Mutations in an antibody Fv directed at an Ilumatobacter antibiotic biosynthesis monooxygenase

The target is an antibiotic biosynthesis monooxygenase from Ilumatobacter sp.

Target sequence: MAADQPIIIIGHIDVDPADRDTVVAATADLQRSTREDEPGCLTYTIAADPADPGRIQIVEMWADAATLEAHFQHPNFAATGAAMRAVQRLGGSAMKYRVDATAQVRGPDGGATATFPEG

Starting Fv, numbered sequentially along each chain: VH: DVQLQESGPSLVKPSQTLSLTCSVTGDSVATGIWSWIRKFPGNRLEYMGYVILRGEADYNPSLKSRISITRDTSKNQYYLDLNSVTTEDTATYYCANFYLNYWGQGTLVTVSA VL: DIVLTQSPATLSVTPGNSVSLSCRASQSVYTNLHWYQQKSHESPRLLIKAASKRASGIPSRFSGSGSGTDFTLSINSVETEDFGMYFCQQMSSTSFTFGGGTKLEIK

All structures and outcomes here are computed, and none has been measured experimentally.

The first round pairs VH Tyr50→Leu with VH Leu53→Tyr, and predicted binding moves downward from the starting design, which remains the template. In CDR-H2, VH Tyr50 rests against target Ala79, whereas leucine finds no stable contact. VH Tyr53 covers the same target residues as the leucine it replaces: Thr22, Val23, Ala26 and Ala86. Nearby packing also thins, and either mutation could be responsible.

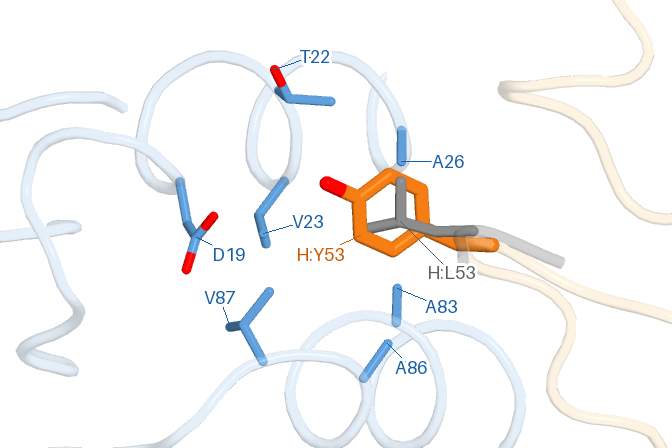
VH Leu53→Tyr near target Thr22, Val23, Ala26 and Ala86, with the old side chain gray, the new one orange and target residues blue. The close-ups each come from a single predicted structure, whose polar contacts are dashed; a bond that most other predictions lack is treated as absent in the text.

With VH Ile52→Leu and VL Ser93→Val, modelled binding seems level with the template, so neither is kept. Leucine sits on target Ala82 and Ala83 just as isoleucine does. In CDR-L3, valine cannot make serine's hydrogen bond to the backbone of target Phe72, but it keeps the main-chain bond to Gln73 and reaches Ala78, perhaps an even trade.

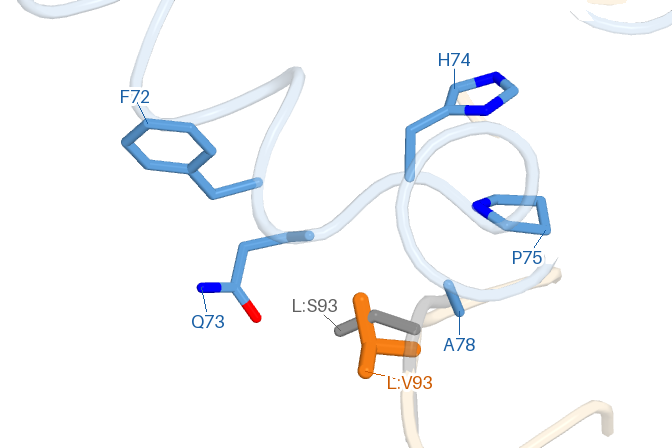
VL Ser93→Val beside target Phe72, Gln73 and Ala78.

Engineered into the template, VL Ser92→Ile is predicted to preserve binding and is not adopted. The serine only grazes target Gln73, His74 and Pro75, and isoleucine only brushes Gln73, so little extra greasy surface appears to be buried. Elsewhere, VH Asp58 gains a salt bridge to target Arg85, while VL Ser93 stops packing against Gln73.

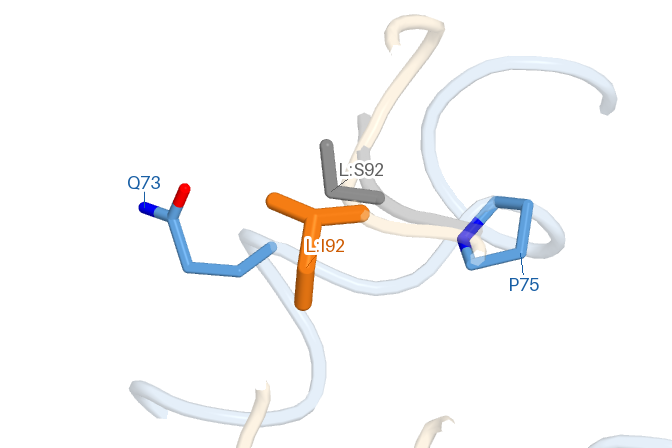
VL Ser92→Ile with target Gln73 and Pro75.

The VH Ile33→Trp variant is expected to bind less strongly than the template and is dropped. This CDR-H1 isoleucine meets target Leu30. Tryptophan retains that contact, reaches Ala79 and Ala83, and hydrogen-bonds to the backbone of Ala26, but VH Leu53 loses target Thr22. The bulky ring may disturb the neighbouring fit at a cost its new contacts cannot repay.

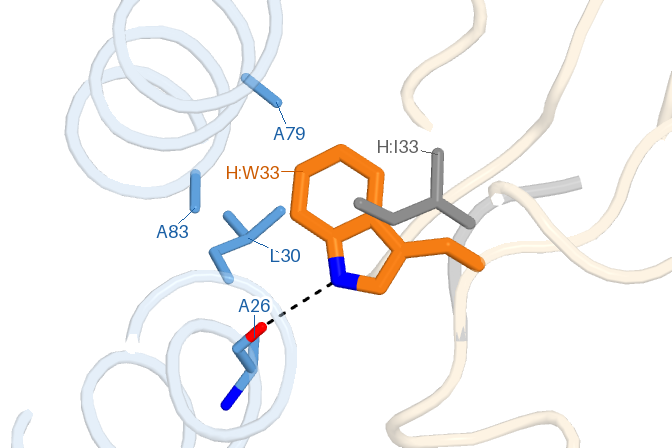
VH Ile33→Trp among target Ala26, Leu30, Ala79 and Ala83.

Introduced next, VL Ser92→Thr produces no net change in computed binding, and the template stands. Threonine, like serine, merely skims target Gln73 and Pro75, which suggests that this position lies at the interface's edge.

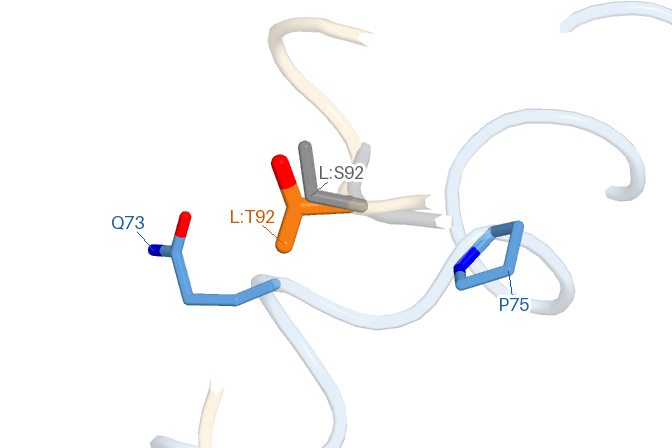
VL Ser92→Thr alongside target Gln73 and Pro75.

VH Phe98→Tyr sharply weakens predicted affinity and is discarded. The CDR-H3 phenylalanine lies against target Leu30, Pro75 and Ala79, a nonpolar patch. The tyrosine variant yields no reliable model of the complex, so its contacts are unknown. Plausibly the site has neither room nor a partner for the added hydroxyl.

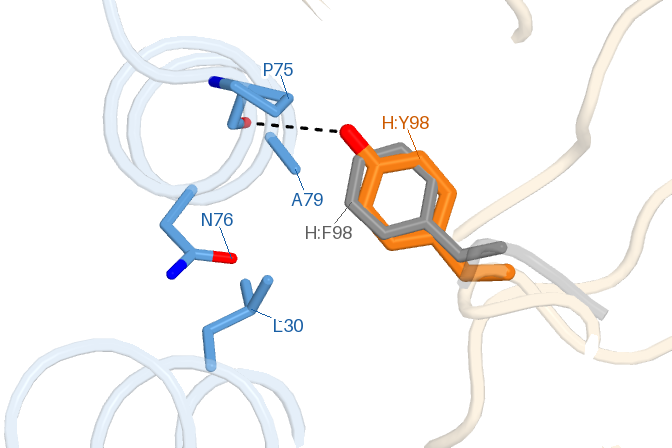
VH Phe98→Tyr with target Leu30, Pro75, Asn76 and Ala79.

After VH Phe98→Met, modelled binding moves downward, and phenylalanine stays. Methionine still touches target Pro75 and Ala79 but loses Leu30. Taken with the tyrosine result, this suggests that the site favors a side chain that is both wholly nonpolar and broad enough to span the patch.

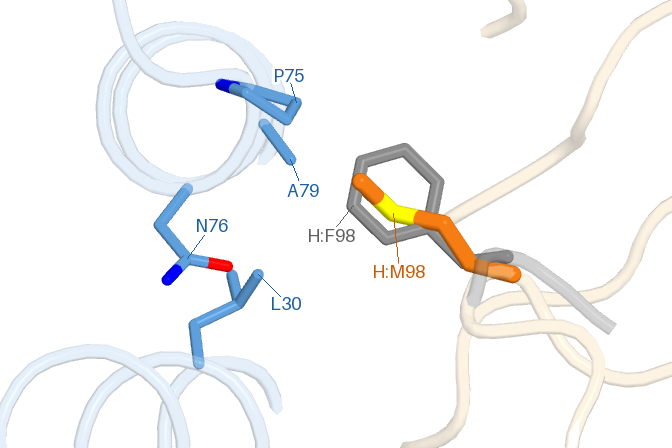
VH Phe98→Met near target Leu30, Pro75 and Ala79.

For VH Ile52→Ala with VL Tyr30→Gly, predicted binding is far lower than for the template, and both are set aside. The mutations strip away side chains that cover target Ala82 and Ala83 on the VH side, and Ala70 and Gln73 on the VL side. No dependable binding arrangement emerges. Lost packing is the likely cause, though the two effects cannot be separated.

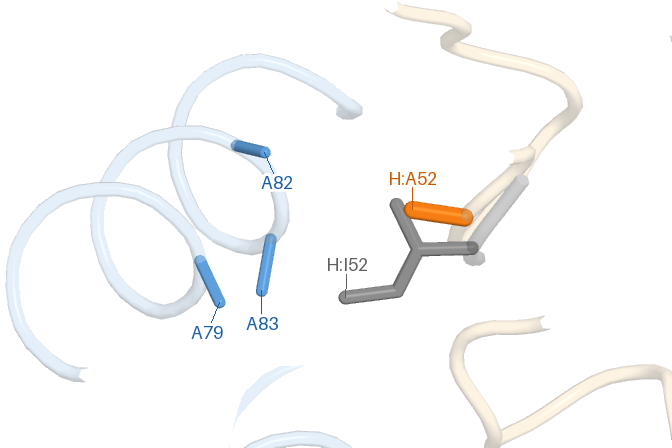
VH Ile52→Ala with target Ala79, Ala82 and Ala83.

Together, VH Arg54→Met and VL Asn32→Lys greatly loosen predicted binding, leaving the template unchanged. VH Arg54 forms a salt bridge with target Asp19 and lies against Ala86, while VL Asn32 in CDR-L1 touches and hydrogen-bonds to target His74. Methionine cannot form the bridge, and lysine may be too long for asparagine's place. The variant's pose is too uncertain to check either idea.

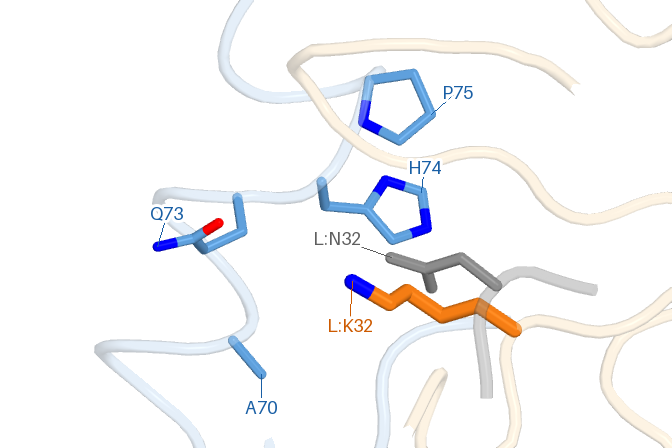
VL Asn32→Lys beside target Gln73, His74 and Pro75.

The variant carrying VH Ile52→Leu and VH Tyr99→His is expected to bind more strongly and becomes the template. Leucine again covers target Ala82 and Ala83. VH Tyr99 touches target Ser33 and hydrogen-bonds to Asn76, whereas the smaller histidine bonds to both and also meets Leu30. VL Lys49 gains a salt bridge to target Glu36, and VL Ala50 settles against Asp37. Histidine is the likelier contributor, since the leucine belonged to a neutral pair earlier, but neither is tested alone.

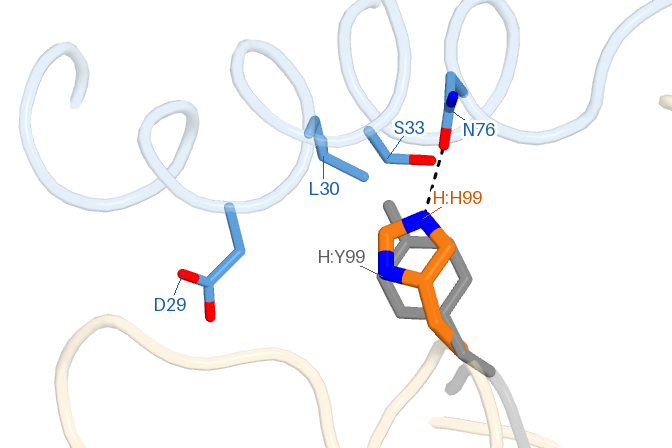
VH Tyr99→His among target Leu30, Ser33 and Asn76.

Introduced into this template, VL Ser92→Trp produces a loss in computed binding and is not kept. Tryptophan packs against target Gln73, which serine only grazes. However, VL Tyr30 loses target Ala70 and Gln73, and VL Asn32 loses its hydrogen bond to His74. The position seems to accept modest side chains, while a large ring crowds CDR-L1.

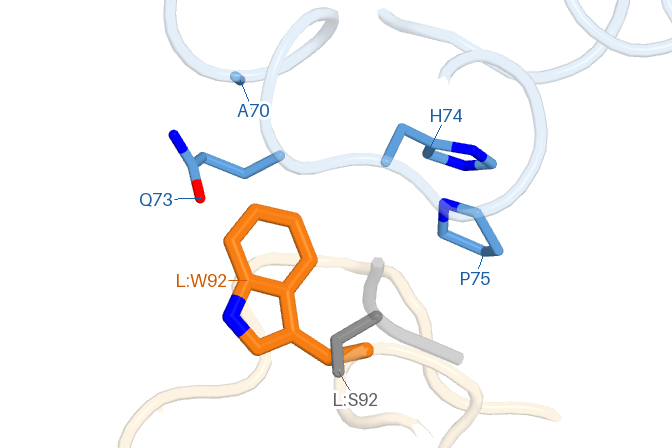
VL Ser92→Trp with target Ala70, Gln73, His74 and Pro75.

Combining VH Tyr50→His with VL Tyr30→Pro weakens predicted affinity, so both tyrosines stay. In this template VH Tyr50 lightly touches target Ala79 and Ala82, and VL Tyr30 rests on Ala70 and Gln73. Neither replacement holds a lasting contact, and VH Leu52 comes away from target Ala82 and Ala83. Shorter side chains probably fall short of the surface, although the cost cannot be apportioned.

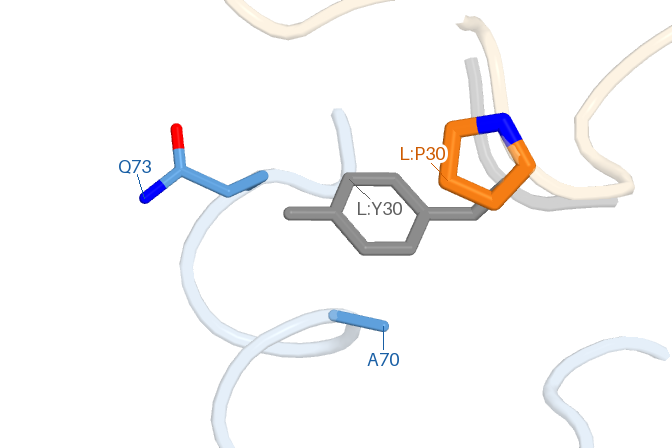
VL Tyr30→Pro near target Ala70 and Gln73.

With VH Leu52→Tyr and VL Ser93→Gln, modelled binding moves steeply downward, and the pair is dropped. Tyrosine keeps target Ala82 but loses Ala83, and VH Glu56 parts from Ala86. Glutamine hydrogen-bonds to the backbone of target Phe72 and reaches Ala78, but serine's main-chain bond to Gln73 is gone.

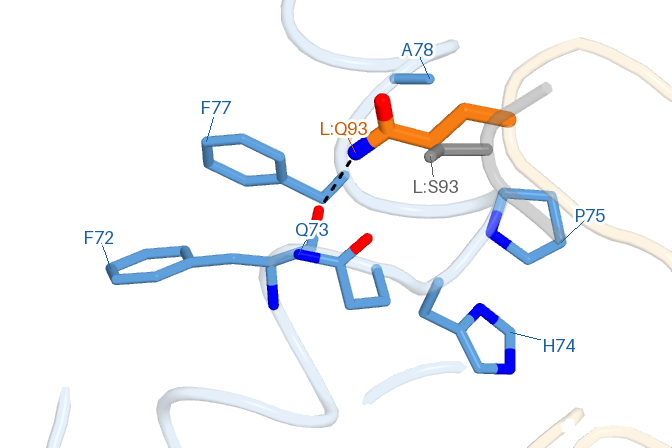
VL Ser93→Gln beside target Phe72, Gln73 and Ala78.

For VH Leu52→Tyr alone, predicted binding seems lower than for the template, and leucine stays. Tyrosine again misses target Ala83, and VH Glu56 again loses Ala86, suggesting that a branched aliphatic side chain fits this alanine-rich helix better. The decline is milder than in the previous round, implying that VL Gln93 adds its own penalty there.

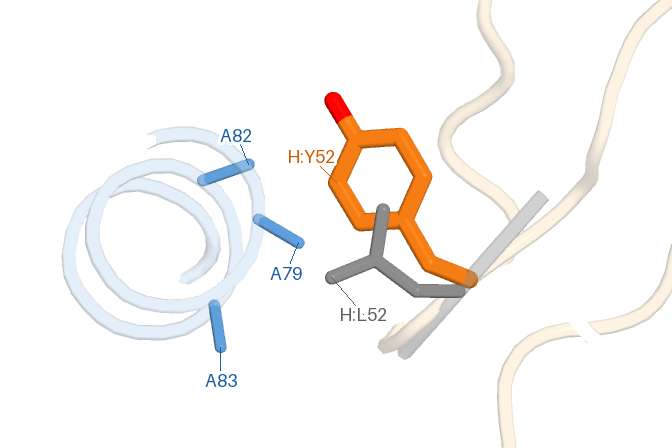
VH Leu52→Tyr with target Ala79, Ala82 and Ala83.

Engineered into the template, VH Asn101→Arg tightens predicted binding and is carried forward. Neither residue at this CDR-H3 position makes a sustained contact with the target, and VL Thr31 loses its contact with target Pro39. The contacts do not explain the gain, though long-range attraction to the acidic target is one possibility.

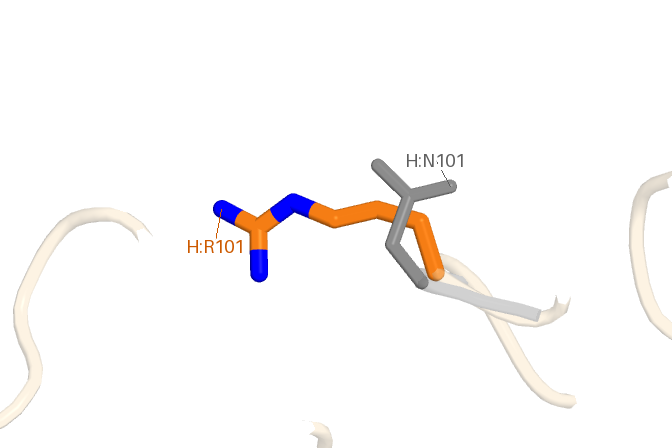
VH Asn101→Arg, with no target residue close enough to be drawn.

The VL Phe96→Arg variant is expected to bind more strongly still and becomes the template. Arginine packs against target Pro75 as phenylalanine does, with no new salt bridge. VL Met91 gains packing and a backbone hydrogen bond with target His74, VH Tyr50 rests on Ala79, and VH Asp27 no longer lies near the like-charged target Asp29. Although VH Thr31 and VH Leu53 give up some packing, the benefit may come from this reseating.

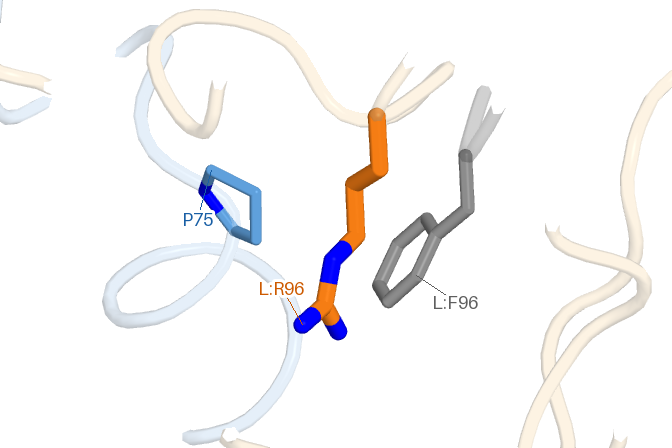
VL Phe96→Arg against target Pro75.

Introduced together, VL Lys49→Met and VL Ser92→Ala produce a large loss in computed binding, and neither is retained. The framework lysine forms salt bridges with target Glu36 and Asp37, whereas methionine makes no stable contact. Alanine skims the same residues as serine. New bridges from VH Glu56 to target Arg85 and VL Lys53 to Asp37 do not make up the loss. Removing the lysine's charge is the probable cause, though it is not tested separately.

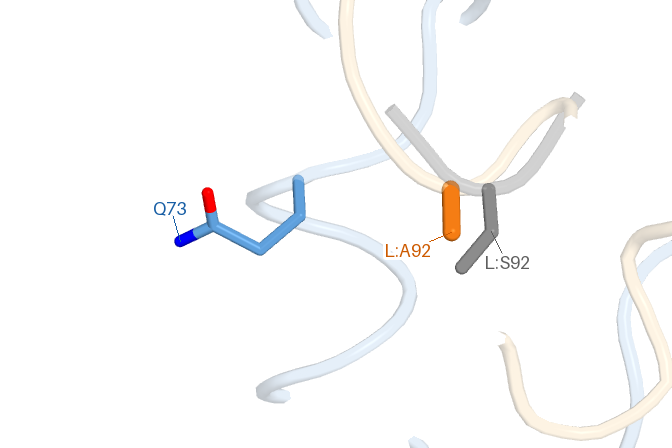
VL Ser92→Ala near target Gln73.

The best design carries VH Ile52→Leu, VH Tyr99→His, VH Asn101→Arg and VL Phe96→Arg. Its interface is modelled with confidence, and its predicted binding is far better than that of the starting Fv.

Final sequence: VH: DVQLQESGPSLVKPSQTLSLTCSVTGDSVATGIWSWIRKFPGNRLEYMGYVLLRGEADYNPSLKSRISITRDTSKNQYYLDLNSVTTEDTATYYCANFHLRYWGQGTLVTVSA VL: DIVLTQSPATLSVTPGNSVSLSCRASQSVYTNLHWYQQKSHESPRLLIKAASKRASGIPSRFSGSGSGTDFTLSINSVETEDFGMYFCQQMSSTSRTFGGGTKLEIK

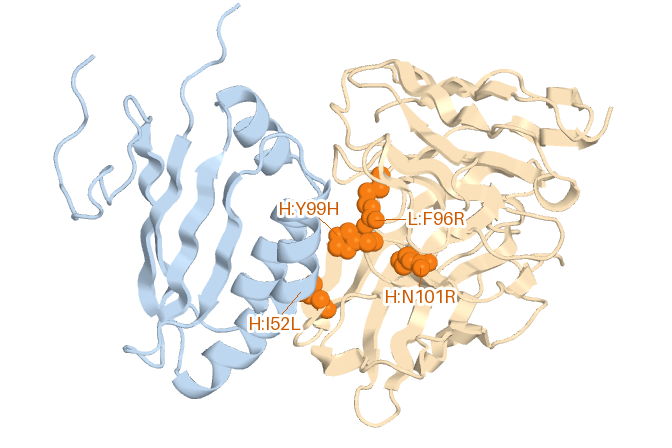
The final complex, with the target pale blue, the Fv pale orange and side chains that differ from the start as orange spheres.

Against this target, the predictions favor closely fitted nonpolar side chains on the helices. VH Phe98 spans target Leu30, Pro75 and Ala79, with VH Ile33 also on Leu30, leucine or isoleucine at VH 52 on Ala82 and Ala83, and VH Leu53 on Thr22, Val23, Ala26 and Ala86. Around these, the favored design has VH His99 bonding to target Ser33 and Asn76, VL Lys49 facing Glu36 and Asp37, and VH Arg54 facing Asp19. It also keeps VH Tyr50, VL Tyr30 and VL Asn32. Support for these residues, as for VH Leu53, comes from paired mutations. Arginines at VH 101 and VL 96 each help on their own, apparently indirectly.

The predictions argue against tryptophan at VH 33 or VL 92, tyrosine at VH 52, tyrosine or methionine at VH 98, and probably glutamine at VL 93 or loss of the charges facing the target's acidic residues. An added contact is favored only when the surrounding fit survives it.